User: The target is an esterase family protein from Paenibacillaceae.

Target sequence: MSVQPFPFFSGALYQRKLCNVYLPPSYDASPDRRYPVIYLLHGLYGHEASWLMKGNAEATLDAMIASGQLRESIVVMPSDGGYGQGTFYINWYNGGGRFEDYLLYDLIPAIDREFRTVADRSGRAVSGLSMGGYGAFMLALRNPELFGAAASISGALMSTALMTEDLLRTEISRMIGPLQGPYVREHDLHVLASRRVREAQRPALHFNCGTSDYLYPLNTAYKVLLDQLGYAHEYFEFEGEHNWDYFGTHLKEALRFIEQYFAQA

Starting nanobody, numbered sequentially: QLQLVESGGGLVQAGGSMRLSCAASGTIHFLAGGWHRQAPGKQRELVAKIFLEMISYDDSVKGRFTISRDNTKNTVYLQMNSLKVEDTAVYYCAAVDVLDPVKRYWGQGTQVTVSS

Structure prediction before any mutation:
Amino acid sequence: MSVQPFPFFSGALYQRKLCNVYLPPSYDASPDRRYPVIYLLHGLYGHEASWLMKGNAEATLDAMIASGQLRESIVVMPSDGGYGQGTFYINWYNGGGRFEDYLLYDLIPAIDREFRTVADRSGRAVSGLSMGGYGAFMLALRNPELFGAAASISGALMSTALMTEDLLRTEISRMIGPLQGPYVREHDLHVLASRRVREAQRPALHFNCGTSDYLYPLNTAYKVLLDQLGYAHEYFEFEGEHNWDYFGTHLKEALRFIEQYFAQA
Amino acid sequence: QLQLVESGGGLVQAGGSMRLSCAASGTIHFLAGGWHRQAPGKQRELVAKIFLEMISYDDSVKGRFTISRDNTKNTVYLQMNSLKVEDTAVYYCAAVDVLDPVKRYWGQGTQVTVSS
Repeated sequence: MSVQPFPFFSGALYQRKLCNVYLPPSYDASPDRRYPVIYLLHGLYGHEASWLMKGNAEATLDAMIASGQLRESIVVMPSDGGYGQGTFYINWYNGGGRFEDYLLYDLIPAIDREFRTVADRSGRAVSGLSMGGYGAFMLALRNPELFGAAASISGALMSTALMTEDLLRTEISRMIGPLQGPYVREHDLHVLASRRVREAQRPALHFNCGTSDYLYPLNTAYKVLLDQLGYAHEYFEFEGEHNWDYFGTHLKEALRFIEQYFAQA
Repeated sequence: QLQLVESGGGLVQAGGSMRLSCAASGTIHFLAGGWHRQAPGKQRELVAKIFLEMISYDDSVKGRFTISRDNTKNTVYLQMNSLKVEDTAVYYCAAVDVLDPVKRYWGQGTQVTVSS
């Protein structure tokens, strides 16, 4: 009803891709109006329908827009580009896929061309769960000119020190290359926040996590990091585990934070 | 002071099954971790690993062993089916400290003996 599929070609992946696009209630009746855009990223083993099928995203968006908690917005739910375990939204070092470029240079321009968007950082935010929470922070912190706000739900908010762990070295090397190399640092959320903290264009950051989630220690560690840097952020924690009941329930906190950013931008 | 505790080992007949458990405490967590084993006179070798939700197995155990995690108990399990005499070893779990990620933590090990 308010959600439609949107096929597009990805030059970065040399493939046709599909995303789902939520259009706000006034979209068809208001041809001169432009809307802010929220990119909503799935976790491991997910796809472009995961937020709709498992996260109740359409009902949450409808309710928050109707109540005035979220301004009318376009919400884009892409795949991570890989159709496998997960791409982490990274351009893989080994050449296995340019998944960041697919989002930045294929998807975003296709959305801005096809739909009536506010096509700059004042109207563009990114959010996601788990792997997609990492992706949201990574994309925004690496591309502050494109995204003004990022919101992570139970995100894999990792330091590269964890990525040097021998147990998973082969998998990590495919994505970020040599463990002592610069590519690792370019995708380290700790390093990225340090680079941005004093910039006027730094992204606004929200993150939340369930207190029984195995990723809870990563989220509390990232909060400590941001406090130490003086990087302003919003952090919430709630009872819950790493599951879609939690992600679907706490999407509203991420969306409320993004609304606050849109109202100030 | 033990921060990783393995349990569930013992003697089993070939073809049988056994489940190992490893419980962690404090800042030790199984977001990155797994199971290793060391047979007598051999080097310690990887059996199964877990990183976030990604899991992989050594080829010698693929299809017979399953790693799983209970987040509420901060515990990881190794279900071992169709056991062979060559699976006889001391089994160790491993995990990381998310607040000090250069540290790797190992349990003290649990003996698994498979008799023919």

Expert: All structures and effects on binding here are computed, not measured, and reflect how a structure prediction model judges the interface.

User: What does alanine in place of Val98, in the binder's CDR3, do?

Expert: It ranks far better and becomes the best design so far. Both side chains rest against the target's Pro217 and Leu218. Elsewhere, binder Met54 gains target Leu44 and Glu171, and binder Val96 gains target Leu167, while some packing by binder Leu31 and Lys49 is lost. The smaller residue may let the nanobody settle more closely.

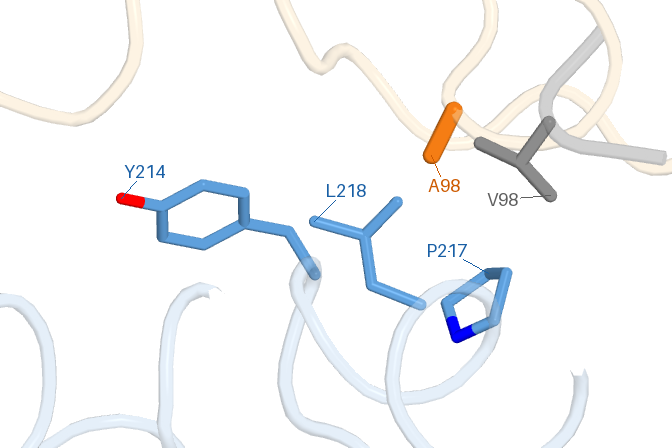
Alanine (orange) in place of Val98 (gray), with target Tyr214, Pro217 and Leu218 (blue). The close-ups each come from a single predicted structure, whose polar contacts are dashed; some don't hold up in repeat predictions, and the text doesn't count them.

User: Keeping Ala98, what about arginine in place of Pro101 in CDR3?

Expert: The calculation strongly disfavors it. Proline only skims the target's Leu162 to Glu165 and Leu168, while arginine lies against Leu162. Losing proline's rigidity, or putting a long, charged side chain beside a leucine, could be the cost.

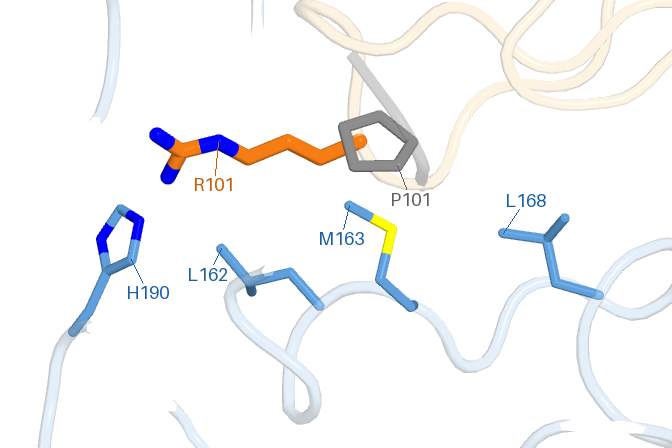
Arginine in place of Pro101, with target Leu162, Met163 and Leu168.

User: And arginine in place of Phe30, isoleucine in place of Glu53 and threonine in place of Ala94, one in each CDR?

Expert: Together they are predicted to be very damaging. The original contacts are faint: Phe30 with target Tyr214, Glu53 with target Leu44, Tyr45, Tyr214 and His242, and Ala94 with target Leu167. The variant cannot be placed reliably, so the cause remains unclear.

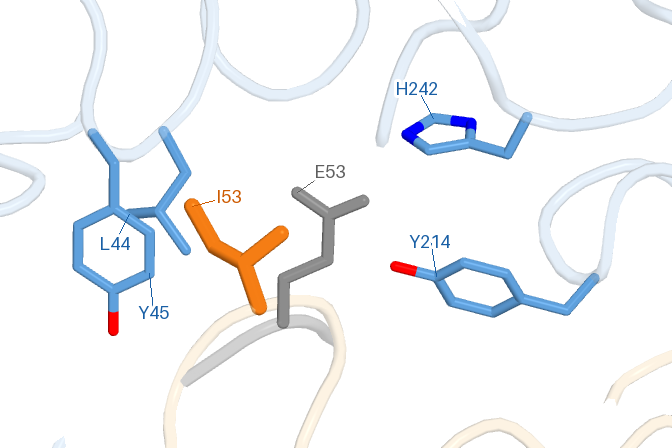
Isoleucine in place of Glu53, laid onto the earlier pose, with target Leu44, Tyr45, Tyr214 and His242.

User: How about tryptophan in place of Ala32 in CDR1, with phenylalanine in place of Glu53 and tyrosine in place of Ile55 in CDR2?

Expert: This step ranks far worse. Ala32 sits against target Leu167, while Glu53 and Ile55 graze the target around Tyr45. No dependable bound arrangement emerges afterward. The aromatic rings may need more room than is available, though none can be blamed individually.

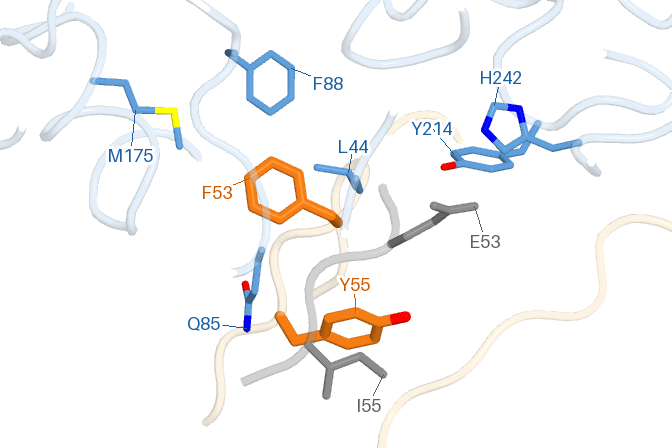
Phenylalanine in place of Glu53 and tyrosine in place of Ile55, with target Leu44, Gln85, Phe88 and Tyr214.

User: Within CDR3, what comes of isoleucine in place of Val96, tryptophan in place of Val102 and tyrosine in place of Arg104?

Expert: The predicted effect is strongly negative. Position 96 keeps target Leu167 but loses Glu165. Arg104's packing and its salt bridge to target Glu165 give way to a tyrosine that only brushes target Asp166. Trp102 meets target Leu162 more fully than valine does, but perhaps too little to offset the lost hold on Glu165.

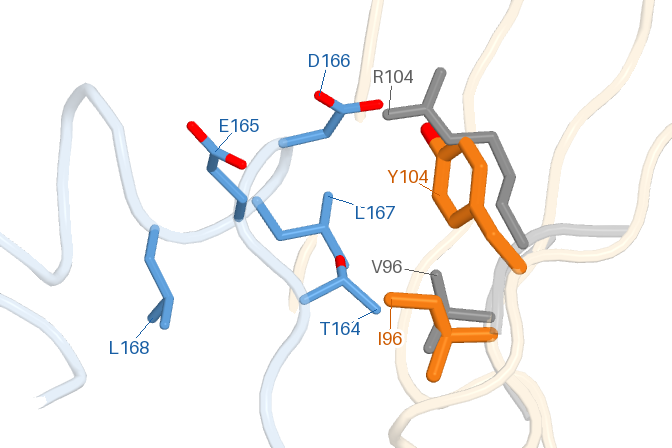
Tyrosine in place of Arg104 and isoleucine in place of Val96, with target Glu165, Asp166 and Leu167.

User: What about phenylalanine in place of Leu52 in CDR2?

Expert: It is predicted to be tolerated, ranking about the same, and is not carried forward. Leucine contacts target Phe88, and the ring also reaches target Ala156, Met158, Tyr214 and Leu215. This largely hydrophobic patch seems to have spare room, but the extra contact brings no evident benefit.

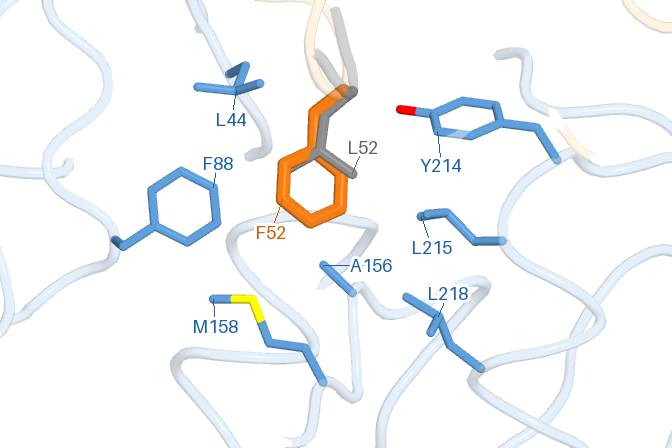
Phenylalanine in place of Leu52, with target Phe88, Ala156, Met158, Tyr214 and Leu215.

User: And histidine in place of Lys49, also in CDR2?

Expert: That is predicted to destabilize the complex greatly. Lysine forms a salt bridge with target Glu171 and a hydrogen bond to the backbone of target Leu167. Histidine touches the target's Asp166 and Leu167 but makes neither bond, and the binder shifts. Being shorter and mostly uncharged, it probably cannot provide the same anchor.

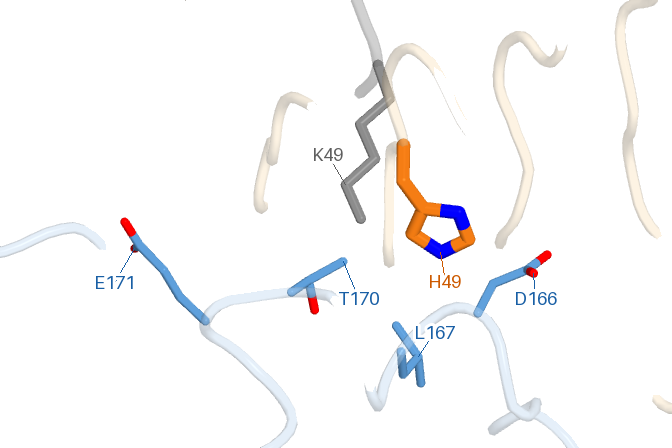
Histidine in place of Lys49, with target Asp166, Leu167 and Glu171.

User: Next is aspartate in place of Met54 in CDR2, with tryptophan in place of Ala94 and methionine in place of Arg104 in CDR3.

Expert: The combination is heavily disfavored. It removes Met54, which nestles against target Leu44, Phe88 and Glu171, and the charge that pairs with target Glu165. It also adds bulk where Ala94 just reaches target Leu167. Any of these might matter, and the variant's position is too uncertain to separate them.

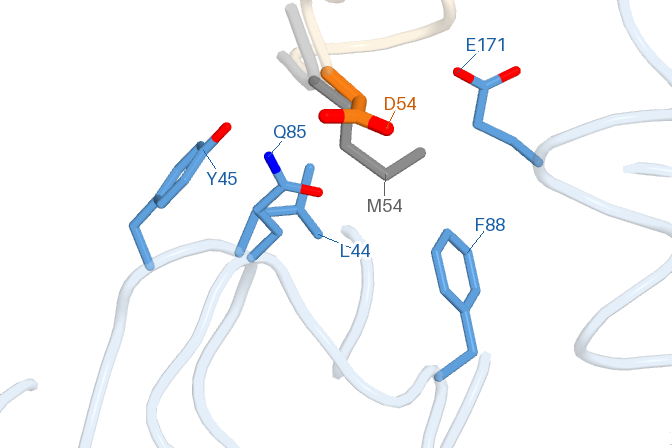
Aspartate in place of Met54, with target Leu44, Phe88 and Glu171.

User: What happens in CDR3 with tyrosine in place of Ala98, tyrosine in place of Leu99 and serine in place of Pro101?

Expert: The design ranks much worse. Ala98 and Leu99 both lean on target Pro217, and Pro101 lightly touches the target around Leu162. The replacements yield no trustworthy complex. Crowding at 98 would fit alanine's advantage over valine, but this step does not isolate it.

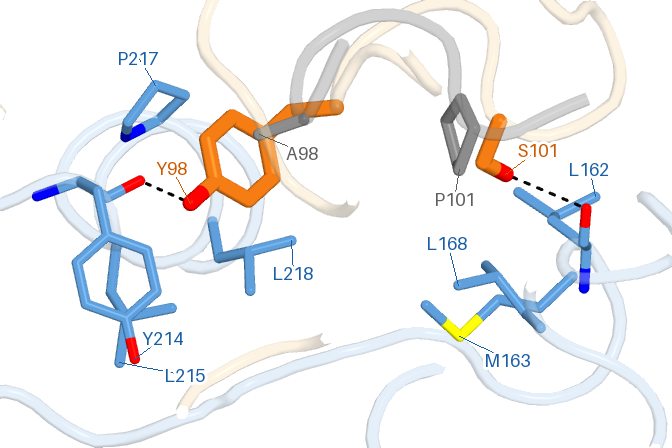
Tyrosine in place of Ala98 and serine in place of Pro101, with target Leu162, Pro217 and Leu218.

User: And isoleucine in place of Met54, valine back in place of Ala98 and threonine in place of Asp100?

Expert: These are predicted to be highly damaging. Position 54 trades the target's Leu44, Phe88 and Glu171 for Gln85, and position 98 loses target Leu218. Neither residue at 100, in CDR3, holds a lasting contact. Side chains that branch near the backbone may fit poorly at 54 and 98.

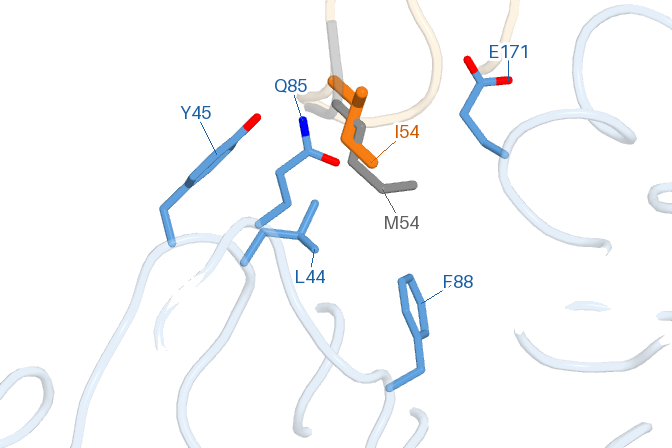
Isoleucine in place of Met54, with target Leu44, Gln85, Phe88 and Glu171.

User: What does alanine in place of Gly33 in CDR1 do?

Expert: It is predicted to be advantageous and joins Ala98 in the best design so far. Glycine has no consistent target contact, and alanine only grazes target Leu167. That explains little, though the methyl group might steady the binder's backbone.

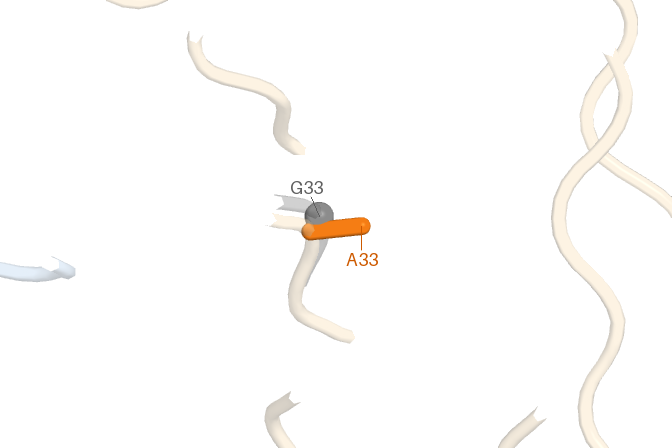
Alanine in place of the binder's Gly33.

User: On that design, what about aspartate in place of Met54 alone?

Expert: The predicted effect is large and negative. Methionine lies among target Leu44, Gln85, Phe88 and Glu171, whereas the aspartate variant finds no convincing placement. A short, charged side chain likely forfeits the hydrophobic packing and may repel Glu171.

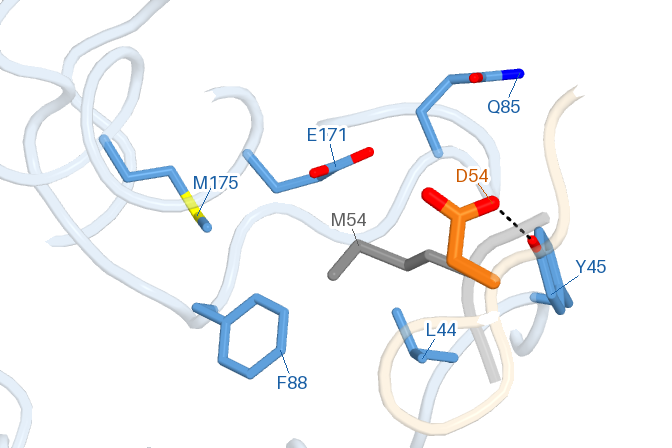
Aspartate in place of Met54, with target Leu44, Gln85, Phe88 and Glu171.

User: And histidine in place of Val102 in CDR3?

Expert: The ranking is essentially unchanged, so valine stays. Valine skims target Leu162, Thr164 and Glu165. Histidine presses against Leu162 and hydrogen bonds to its backbone and to Thr164. Those bonds may only repay the cost of taking polar groups out of water.

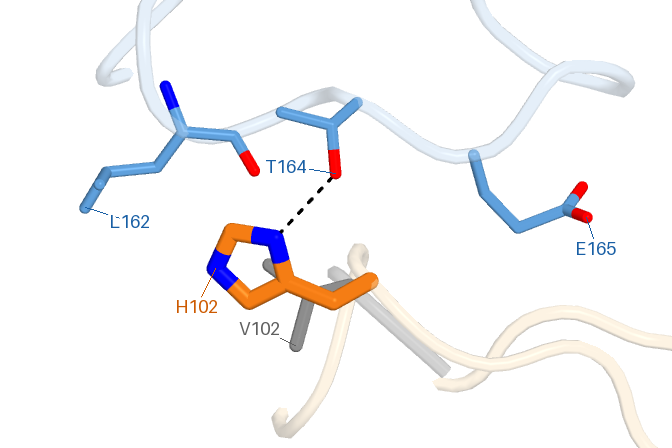
Histidine in place of Val102, with target Leu162, Thr164 and Glu165.

User: How do methionine in place of Phe51, methionine in place of Leu52 and threonine in place of Arg104 fare?

Expert: They are predicted to stabilize the complex, and all three enter the best design so far. In CDR2, Met51 keeps target Leu168 and Ile172 but loses Glu171, while Met52 keeps target Phe88 and adds Leu44, Ala156 and Tyr214. In CDR3, salt bridges to target Glu165 and Asp166 give way to hydrogen bonds between Thr104 and Glu165, including through the backbone. Flexible methionines may follow the hydrophobic surface better, but the credit belongs to the set.

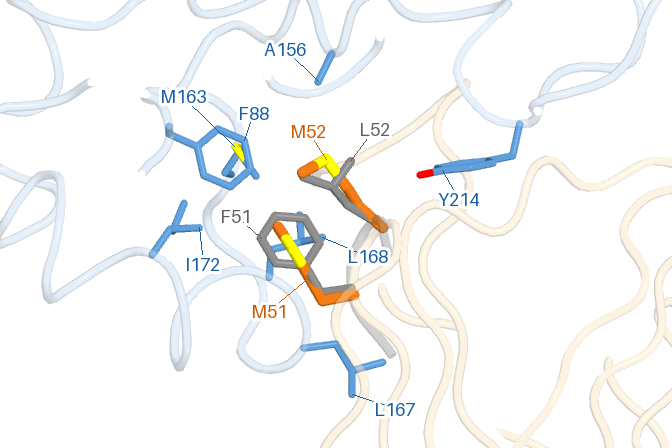
Methionines in place of Phe51 and Leu52, with target Phe88, Ala156, Leu168, Ile172 and Tyr214.

User: From there, what about tyrosine in place of Met51?

Expert: It ranks far worse. Tyrosine retains target Leu168 and Ile172 and adds Met163, but binder Ile55 loses a backbone hydrogen bond to target Gln85. A rigid ring with a polar hydroxyl may suit this nonpolar patch poorly and displace CDR2.

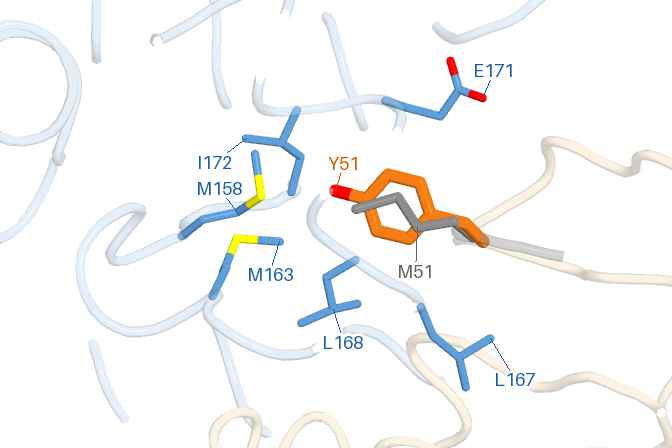
Tyrosine in place of Met51, with target Met163, Leu168 and Ile172.

User: And leucine in place of Ala32 in CDR1, with phenylalanine in place of Pro101 and threonine in place of Lys103 in CDR3?

Expert: The calculation disfavors this step by a wide margin. Position 32 moves from target Leu167 to Leu168, Phe101 engages target Leu162, Met163 and Leu218, and position 103 loses its faint touch on target Glu165. Binder Lys49 and Val96 both lose packing against Leu167, suggesting that the added bulk disturbs the fit there.

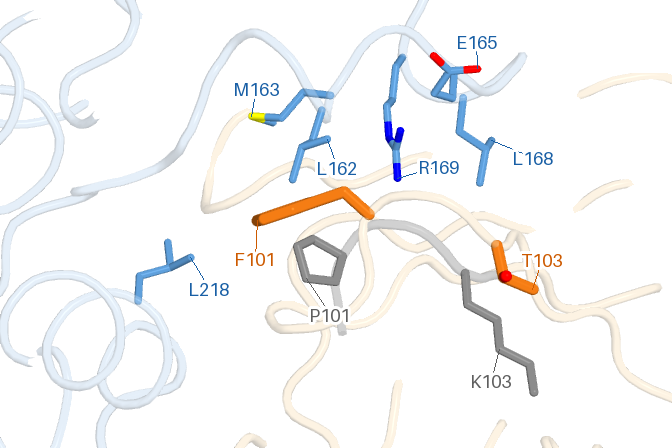
Phenylalanine in place of Pro101 and threonine in place of Lys103, with target Leu162, Met163, Glu165 and Leu218.

User: What about valine in place of Met54 in CDR2, with valine in place of Ala95 and leucine in place of Val96 in CDR3?

Expert: They are predicted to destabilize the complex substantially. Val54 keeps target Leu44 and Gln85 but loses Phe88 and Glu171, while positions 95 and 96 keep their partners. Binder Ile55 and Thr104 also lose backbone hydrogen bonds to the target. Shorter reach at 54 is a plausible cause, although the other substitutions may contribute.

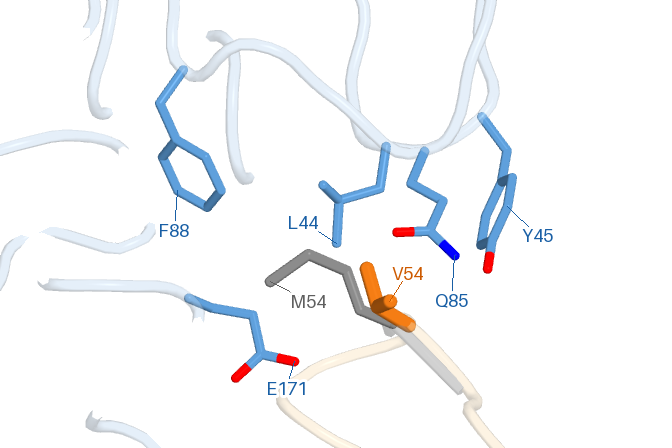
Valine in place of Met54, with target Leu44, Gln85, Phe88 and Glu171.

User: Which design ranks best overall?

Expert: The one with Ala33, Met51, Met52, Ala98 and Thr104, which ranks far better than the start and has a confidently predicted interface.

Its sequence: QLQLVESGGGLVQAGGSMRLSCAASGTIHFLAAGWHRQAPGKQRELVAKIMMEMISYDDSVKGRFTISRDNTKNTVYLQMNSLKVEDTAVYYCAAVDALDPVKTYWGQGTQVTVSS

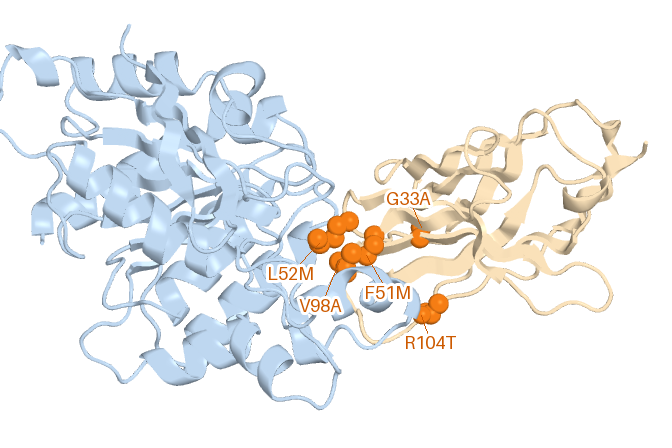
The final complex, with the target pale blue, the binder pale orange and side chains that differ from the start as orange spheres.

User: What does this target want from a binder?

Expert: In CDR2, the predictions favor a long, positive Lys49 to pair with target Glu171 and the Leu167 backbone, plus flexible hydrophobic side chains: Met51 against target Leu168 and Ile172, and Met52 and Met54 against target Leu44 and Phe88. They favor small alanines at 98, beside target Pro217 and Leu218, and at 33, near target Leu167. The preferred design also keeps Ala32 and Val96 against that leucine and hydrogen bonds to target Glu165 through Thr104.

They disfavor histidine at 49, tyrosine at 51, aspartate at 54 and arginine at 101, as well as combinations that put branched residues at 54 or enlarge 32, 94 or 98. Extra contacts alone do not assure better predicted binding, especially when existing ones are lost.